Client: Which surface does this minibinder cover on its target, an antibiotic biosynthesis monooxygenase from Pseudomonadota?

Target: MTELTNIAFIRALPGKSLELGRELCALVTPTREEEGCIGYEVHQSGDDPDIWFLYENWRSAEDMEAHFDTPHFAAFSERAEMLVEGELTLHRFMRYSDVKVIEARGCAA

Starting binder: MPIPTQSEFIASLEGMSAEEAVEAMNERGKVLKNESLQHGLVAQFAKRQSRERLIELRDALAKHPNSRKNQLLIILRNRVERKLQ

Modelled complex:
């Protein structure tokens, strides 16, 4: 399994930033309790208070997919659609700094 | 017309054929452009489906012209296929 970093930038609808922030923060504790969650951080932009930044570290892509099945994500998803503006694309990265080179498994075939 | 909530939208798909449900998802994917919320919607919808219904959805998605172009349909197809494995 390969560790995964997910980055998301979320814009609140006008007048909804504080409510969005509360909903995002409510995700933090239950998400960190998921077995596959290495880290989960919510940030508000210092330049534009309507912009929120999520920095997430997952044990695997499969564990990130499991996150979307959780009751806490379902509850967030139900409420967040009325709070967020516009398009959001998830940006998934594999950490590359300080990664030891792993030799390809020798193939007998 | 107001955009339905996730729960309202999922409930509206009950009783539809698989082809109709896929078309409704295609239309939803034209307005729901938040990928995290797309994953949440699909996860909750797929969780409710019987294996027979998942098979019908897989087949309907295979025929739909936007199943590789509409992000919500792509997410739905991937989830349905994983649940059938």
């Amino acid at each position: 399994m390969t560790e995964l970093t997910n980055i998301a930038f979320i814009r609140a609808l006008p007048g909804k930033s504080l409510e969005l922030g509360r909903e995002l923060c409510a995700l933090v504790t239950p998400t960190r309790e998921e077995e596959g969650c290495i880290g989960y951080e919510v940030h508000q932009s210092g330049d534009d208070p309507d912009i929120w930044f999520l920095y997430e570290n997952w044990r695997s892509a499969e564990d990130m997919e499991a996150h979307f099945d959780t009751p806490h994500f379902a509850a967030f998803s139900e409420r967040a659609e009325m709070l967020v503006e516009g398009e959001l694309t998830l940006h998934r990265f594999m950490r590359y700094s300080d990664v030891k080179v792993i030799e390809a498994r020798g193939c007998a075939a | 017309m107001p955009i339905p909530t996730q729960s309202e939208f999922i409930a509206s798909l009950e009783g539809m054929s698989a082809e109709e449900a896929v078309e409704a998802m295609n239309e939803r994917g034209k307005v729901l452009k938040n990928e995290s919320l797309q994953h949440g919607l699909v996860a909750q919808f797929a969780k409710r489906q019987s294996r027979e219904r998942l098979i019908e959805l897989r087949d309907a998605l295979a025929k739909h012209p936007n199943s590789r172009k509409n992000q919500l349909l792509i997410i739905l197809r991937n989830r349905v296929e994983r649940k059938l494995q």

Consultant: It covers a helical stretch of the target, from about Glu65 to Glu81, and the neighboring loop around Leu88 and Leu90. The surface mixes acidic and hydrophobic side chains. All structures and binding effects here are predicted by computation, not measured in a laboratory.

Client: Each round alters the binder in the best design so far. What does p.Leu32Tyr + p.Glu35Asp do?

Consultant: The binder is far less likely to bind, by the model. Originally, Leu32 rests against target Glu81, while Glu35 hydrogen-bonds to the backbone of target Leu88 and Leu90 and forms a salt bridge with Arg92. The variant has no reliable placement, so I cannot separate the effects of the bulkier tyrosine and the shorter aspartate.

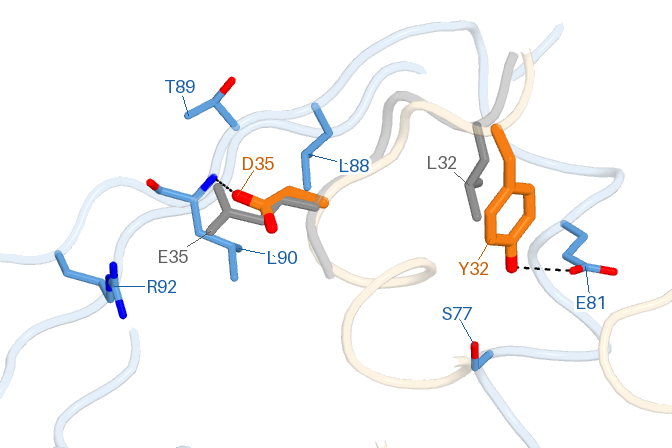
The site of p.Leu32Tyr + p.Glu35Asp near target Glu81, Leu88, Leu90 and Arg92, with old side chains gray, new ones orange and target residues blue. In every panel, a dashed line is a polar contact in that particular model; only those that persist from model to model count as bonds in the text.

Client: What about p.Glu35Arg + p.Ser36Asp + p.Gln44Arg?

Consultant: This is expected to reduce affinity greatly, and no dependable complex emerges. Arginine at 35 would face the like charge of target Arg92, and aspartate at 36 would put a charge beside Phe73 and Leu90. Either could hurt, as could replacing Gln44, which lies against target Ala74.

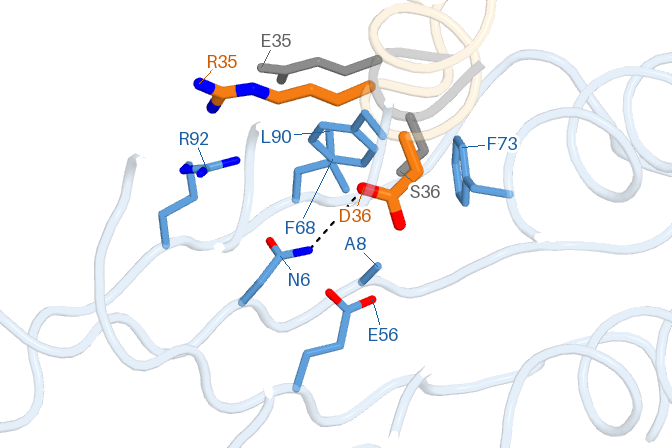
Close-up of p.Glu35Arg and p.Ser36Asp with target Phe68, Phe73, Leu90 and Arg92.

Client: And p.Ser36Leu + p.Lys83Arg?

Consultant: The pair is expected to enhance affinity, and both carry forward. In binder helix 3, Ser36 only grazes the target's hydrophobic patch, whereas leucine nestles against Phe73, Phe76 and Leu90. Arg83 merely brushes target Asp69, and binder Leu32 loses its contact with target Glu81. Filling the patch is the likelier explanation, though the leucine is not tested alone.

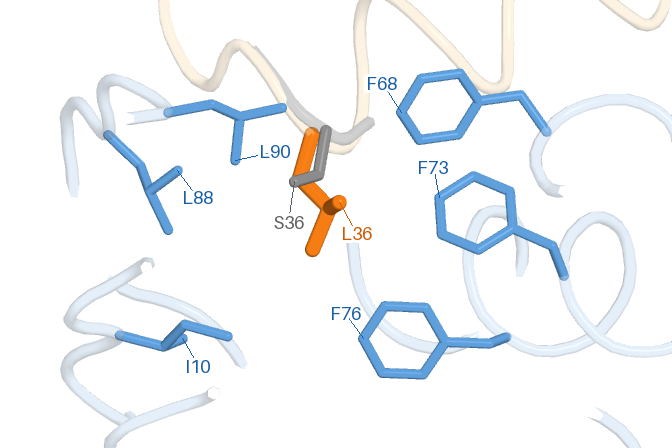
Close-up of p.Ser36Leu among target Phe73, Phe76, Leu88 and Leu90.

Client: How does p.Thr5His + p.His39Val compare?

Consultant: By the model, it is less likely to bind. His5 gains a hydrogen bond to target Glu81 and touches Met82. Val39 keeps histidine's contact with target Phe68 and adds Phe73 and Leu90, but cannot keep its hydrogen bond to Arg92. That loss may matter, although either replacement could be responsible.

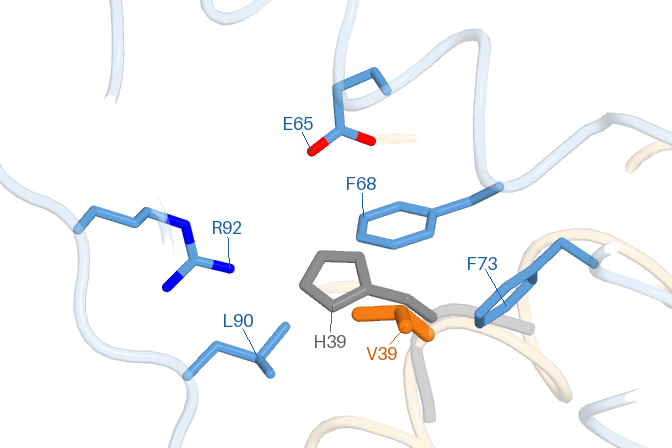
Close-up of p.His39Val with target Phe68, Phe73, Leu90 and Arg92.

Client: What happens with p.Arg82Lys?

Consultant: Predicted affinity is about the same, so arginine stays. In binder helix 5, Arg82 forms a salt bridge with target Glu62 and leans on Glu65. Lysine hardly reaches either, suggesting that those particular contacts are dispensable while the positive charge remains.

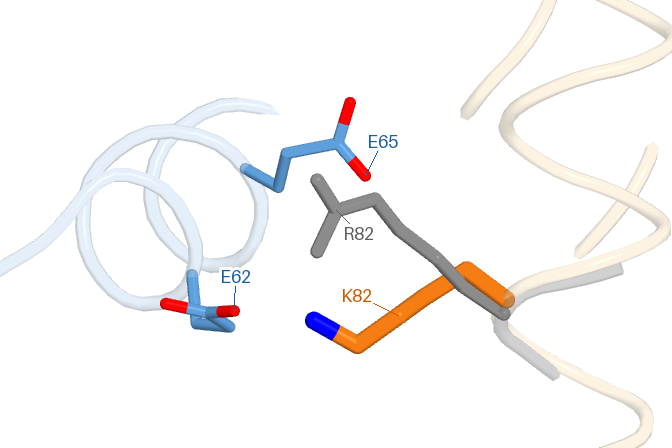
Close-up of p.Arg82Lys beside target Glu62 and Glu65.

Client: Take p.Ser7Arg + p.Met16Lys + p.Gln38His.

Consultant: This binder is more likely to bind, by the model, and becomes the best design so far. In helix 1, Arg7 trades serine's hydrogen bonds to target Glu78 for a salt bridge. Positions 16 and 38 have no lasting target contact before or after. Binder Gln6 also gains contact with target Glu81, and Leu36 with target Leu88, while Leu37 leaves target Ser77. The new charge pair is a plausible cause, but it is not isolated.

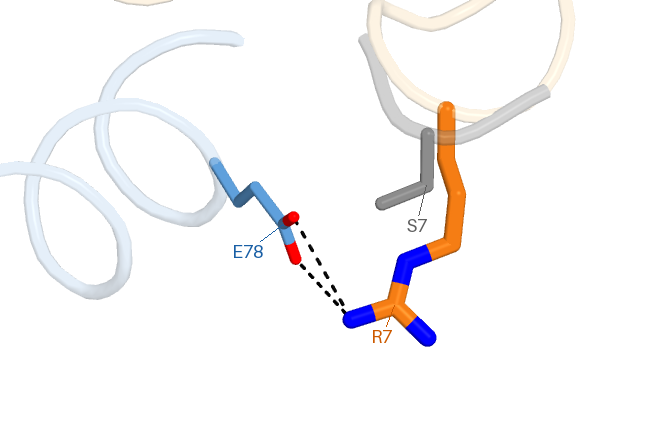
Close-up of p.Ser7Arg with target Glu78.

Client: What does p.Glu35Gln do by itself?

Consultant: It is expected to reduce affinity, so glutamate stays. Glutamine is similar in size and preserves the hydrogen bonds to the backbone of target Leu88 and Leu90. Being neutral, it loses the salt bridge to Arg92, and its side-chain contact shifts from Leu90 to Thr89. Binder Gln6 also loosens. I infer that the negative charge matters at 35.

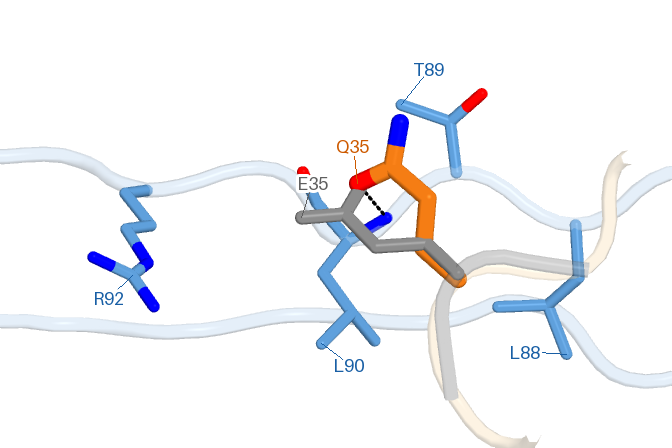
Close-up of p.Glu35Gln with target Leu88, Thr89, Leu90 and Arg92.

Client: And p.Gln6Asn?

Consultant: Affinity is expected to hold roughly steady, and Gln6 is kept. The shorter asparagine drops the hydrogen bond to target Ser77 but retains the backbone hydrogen bond to Glu81. With only some rearrangement around binder Leu36 and His39, the Ser77 bond appears optional.

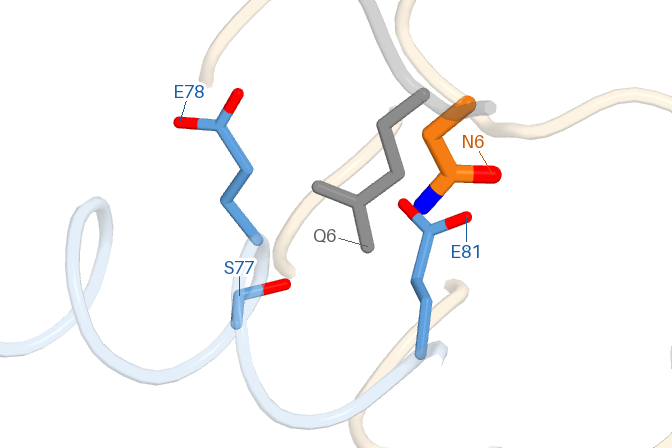
Close-up of p.Gln6Asn near target Ser77, Glu78 and Glu81.

Client: How about p.Gln6His + p.Arg7Tyr + p.His39Val?

Consultant: Binding becomes much less likely, by the model. Beforehand, these binder residues engage target Ser77 and Glu81, Glu78, and Phe68, respectively. Tyrosine cannot reproduce Arg7's salt bridge, and Val39 recurs from an earlier unfavorable pair. With no trustworthy pose for the variant, both remain only suspects.

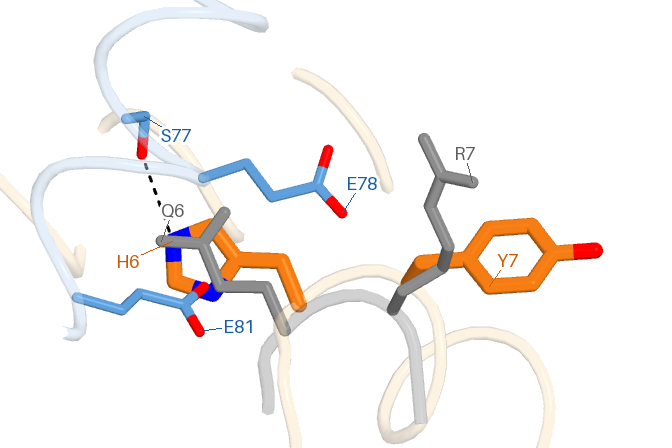
Close-up of p.Gln6His and p.Arg7Tyr with target Ser77, Glu78 and Glu81.

Client: What comes of p.Gln44Ile?

Consultant: The model finds it about equally likely to bind, so it is not adopted. Both side chains sit against target Ala74 from binder helix 3. Making that small contact more hydrophobic seems to add little.

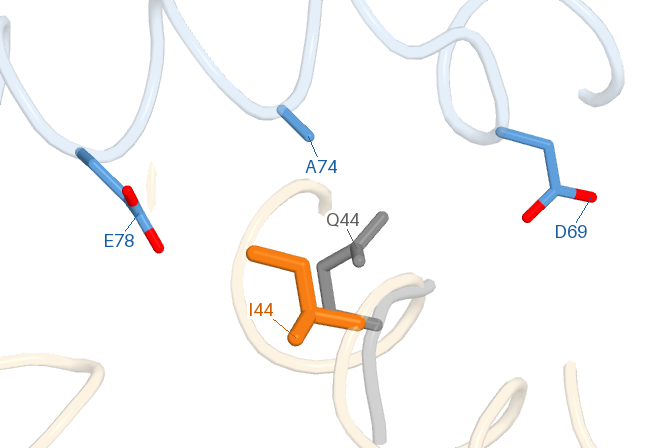
Close-up of p.Gln44Ile near target Asp69, Ala74 and Glu78.

Client: Consider p.Arg79Asp + p.Arg82Glu.

Consultant: These replacements are expected to reduce affinity. Binder Arg79 forms salt bridges with target Glu65 and Asp69, whereas aspartate makes no lasting contact. Glu82 brings a negative charge close to target Glu65. Lost attraction and added repulsion probably combine at this acidic patch, though their shares are unknown.

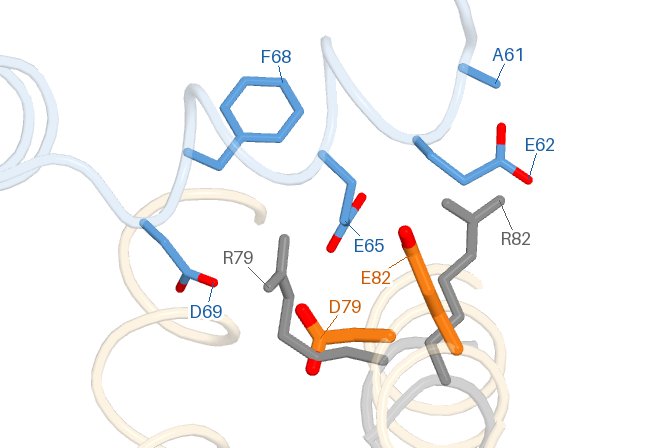
Close-up of p.Arg79Asp + p.Arg82Glu facing target Glu62, Glu65 and Asp69.

Client: What about p.Arg79Lys?

Consultant: Lysine is expected to enhance affinity, and it joins the best design so far. It keeps the salt bridges to target Glu65 and Asp69 while giving up arginine's hydrogen bond to the Glu65 backbone. The charge pairing survives, but the contacts do not explain the gain.

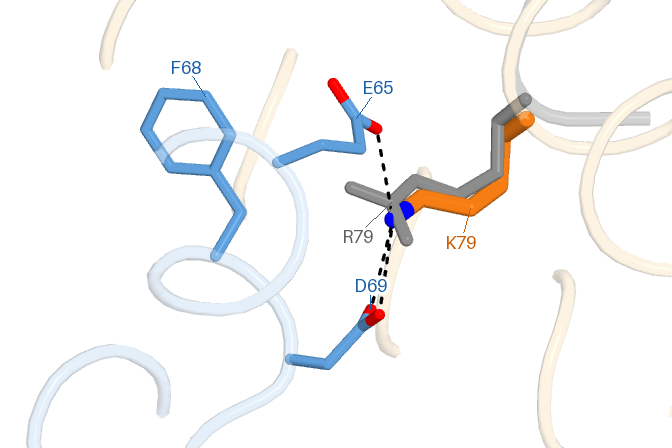
Close-up of p.Arg79Lys with target Glu65, Phe68 and Asp69.

Client: And p.Leu36Val + p.Lys79Asp?

Consultant: A large reduction in affinity is expected. The smaller Val36 still meets target Phe73, Phe76 and Leu88 but no longer reaches Leu90. Asp79 loses the salt bridges to target Glu65 and Asp69. Binder Arg82 and Arg83 now pair with Asp69, apparently without compensating. Both replacements may contribute.

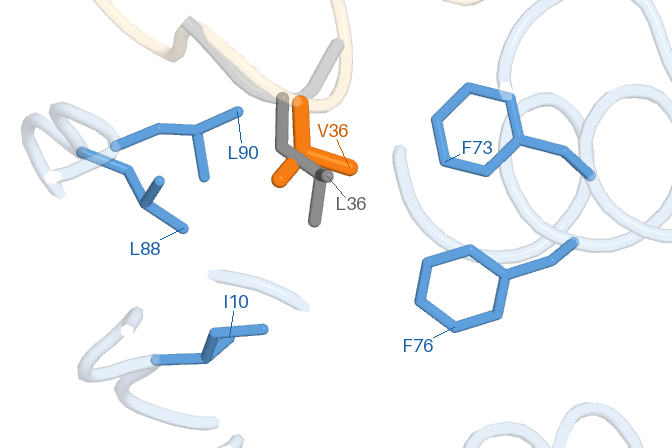
Close-up of p.Leu36Val with target Phe73, Phe76, Leu88 and Leu90.

Client: How does p.Leu37Asn fare?

Consultant: It leaves predicted affinity essentially unchanged, and leucine is retained. Leu37 lies against target Ala80 and Glu81, while asparagine hydrogen-bonds to Glu81 instead. This spot seems to accept either a polar or a nonpolar contact.

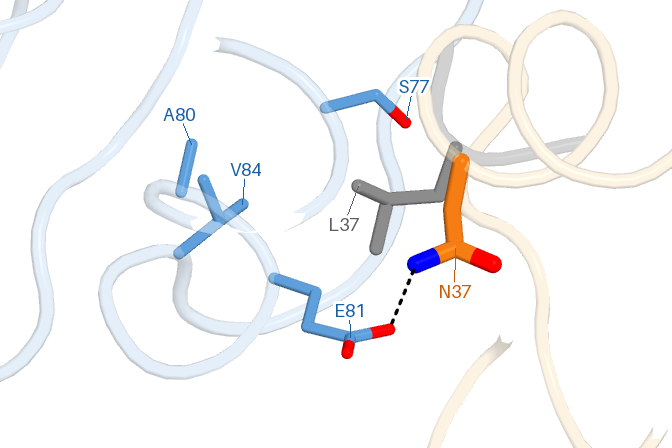
Close-up of p.Leu37Asn near target Ser77, Ala80 and Glu81.

Client: What does p.Lys33Gln + p.Leu36Met give?

Consultant: The pair is about as likely to bind, by the model, and is not carried forward. Gln33 preserves the contact with target Glu87 and the backbone hydrogen bond to Leu88, which needs no particular side chain. Met36 stays in the hydrophobic patch, exchanging target Leu90 for Ile10. A long nonpolar residue other than leucine appears to fit.

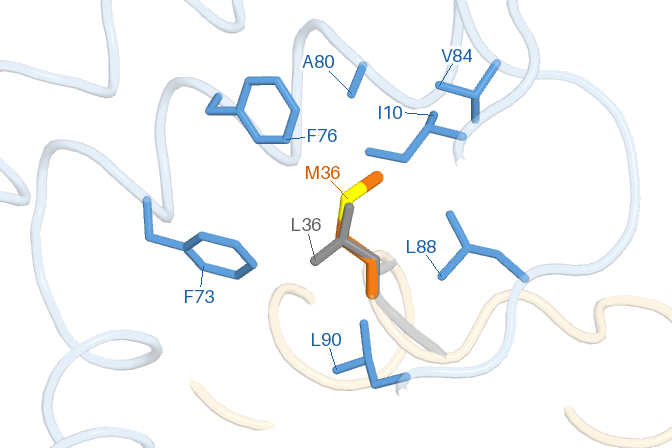
Close-up of p.Leu36Met among target Ile10, Phe73, Phe76, Leu88 and Leu90.

Client: And p.Glu35Arg + p.Lys79Ser?

Consultant: This is expected to reduce affinity sharply. Arg35 loses glutamate's hydrogen bonds and salt bridge, and only skims target Leu88. Binder Lys33 loses its backbone bond to that residue, and Leu36 parts from target Leu90. Ser79 scarcely reaches target Asp69. Separate attachment points weaken together, so I cannot divide the blame.

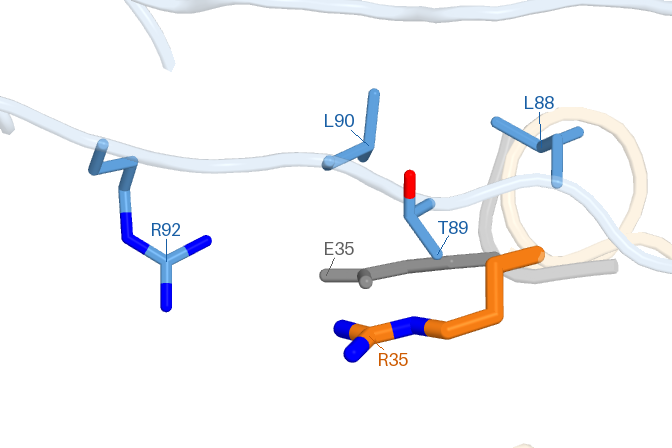
Close-up of p.Glu35Arg with target Leu88, Thr89, Leu90 and Arg92.

Client: What about p.Thr5Ser + p.Glu35Lys + p.Lys79Gln?

Consultant: By the model, this binder is far less likely to bind. Position 5 stays marginal beside target Glu81. Lys35 touches target Leu90 but loses the backbone bonds and the Arg92 salt bridge, and binder Lys33 and Leu36 again lose their Leu88 bond and Leu90 contact. Gln79 offers target Glu65 a hydrogen bond in place of salt bridges. The charge changes at 35 and 79 are the probable causes.

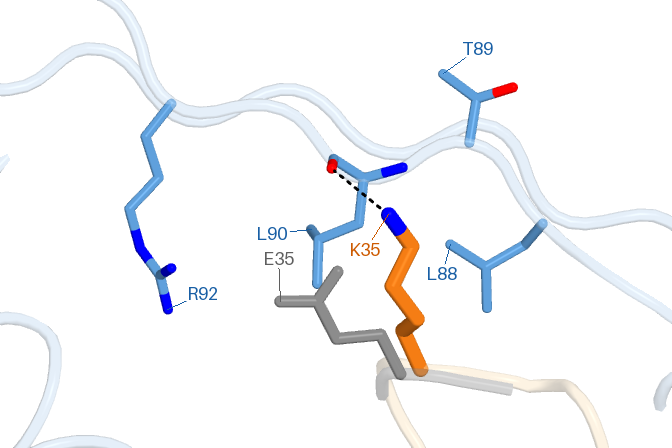
Close-up of p.Glu35Lys with target Leu88, Thr89, Leu90 and Arg92.

Client: Which design is best overall?

Consultant: The one carrying p.Ser7Arg + p.Met16Lys + p.Ser36Leu + p.Gln38His + p.Arg79Lys + p.Lys83Arg. It is far more likely to bind than the start, by the model, and its interface is predicted with confidence.

Final binder: MPIPTQREFIASLEGKSAEEAVEAMNERGKVLKNELLHHGLVAQFAKRQSRERLIELRDALAKHPNSRKNQLLIILRNKVERRLQ

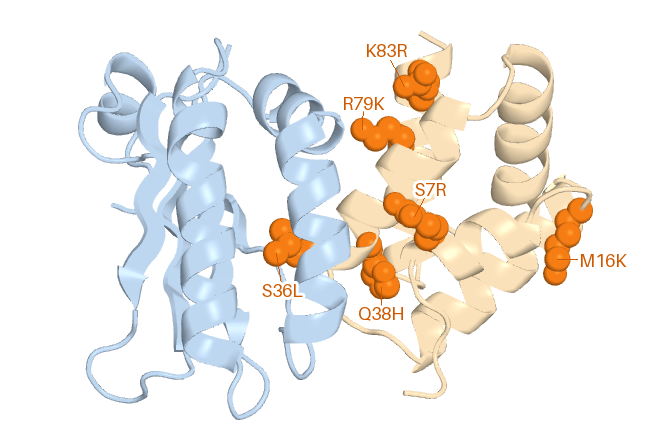
The whole final complex, with the target pale blue, the binder pale orange and side chains that differ from the start as orange spheres.

Client: What does this target want from a binder?

Consultant: The predictions favor glutamate at binder position 35, pairing with target Arg92 while residues 33 and 35 bond to the backbone around Leu88. Next door, they favor leucine or methionine at 36 against target Phe73 and Phe76. The acidic helical surface suits positive partners: lysine at 79 for target Glu65 and Asp69, arginine or lysine at 82 near Glu62, and probably arginine at 7 for Glu78. Binder positions 6, 33, 37 and 44 tolerate some variation.

They argue against neutralizing or reversing the charge at 35. On evidence from combined replacements only, they also disfavor aspartate at 35, aspartate or valine at 36, valine in place of His39, removing the positive charge at 79, and making 82 acidic.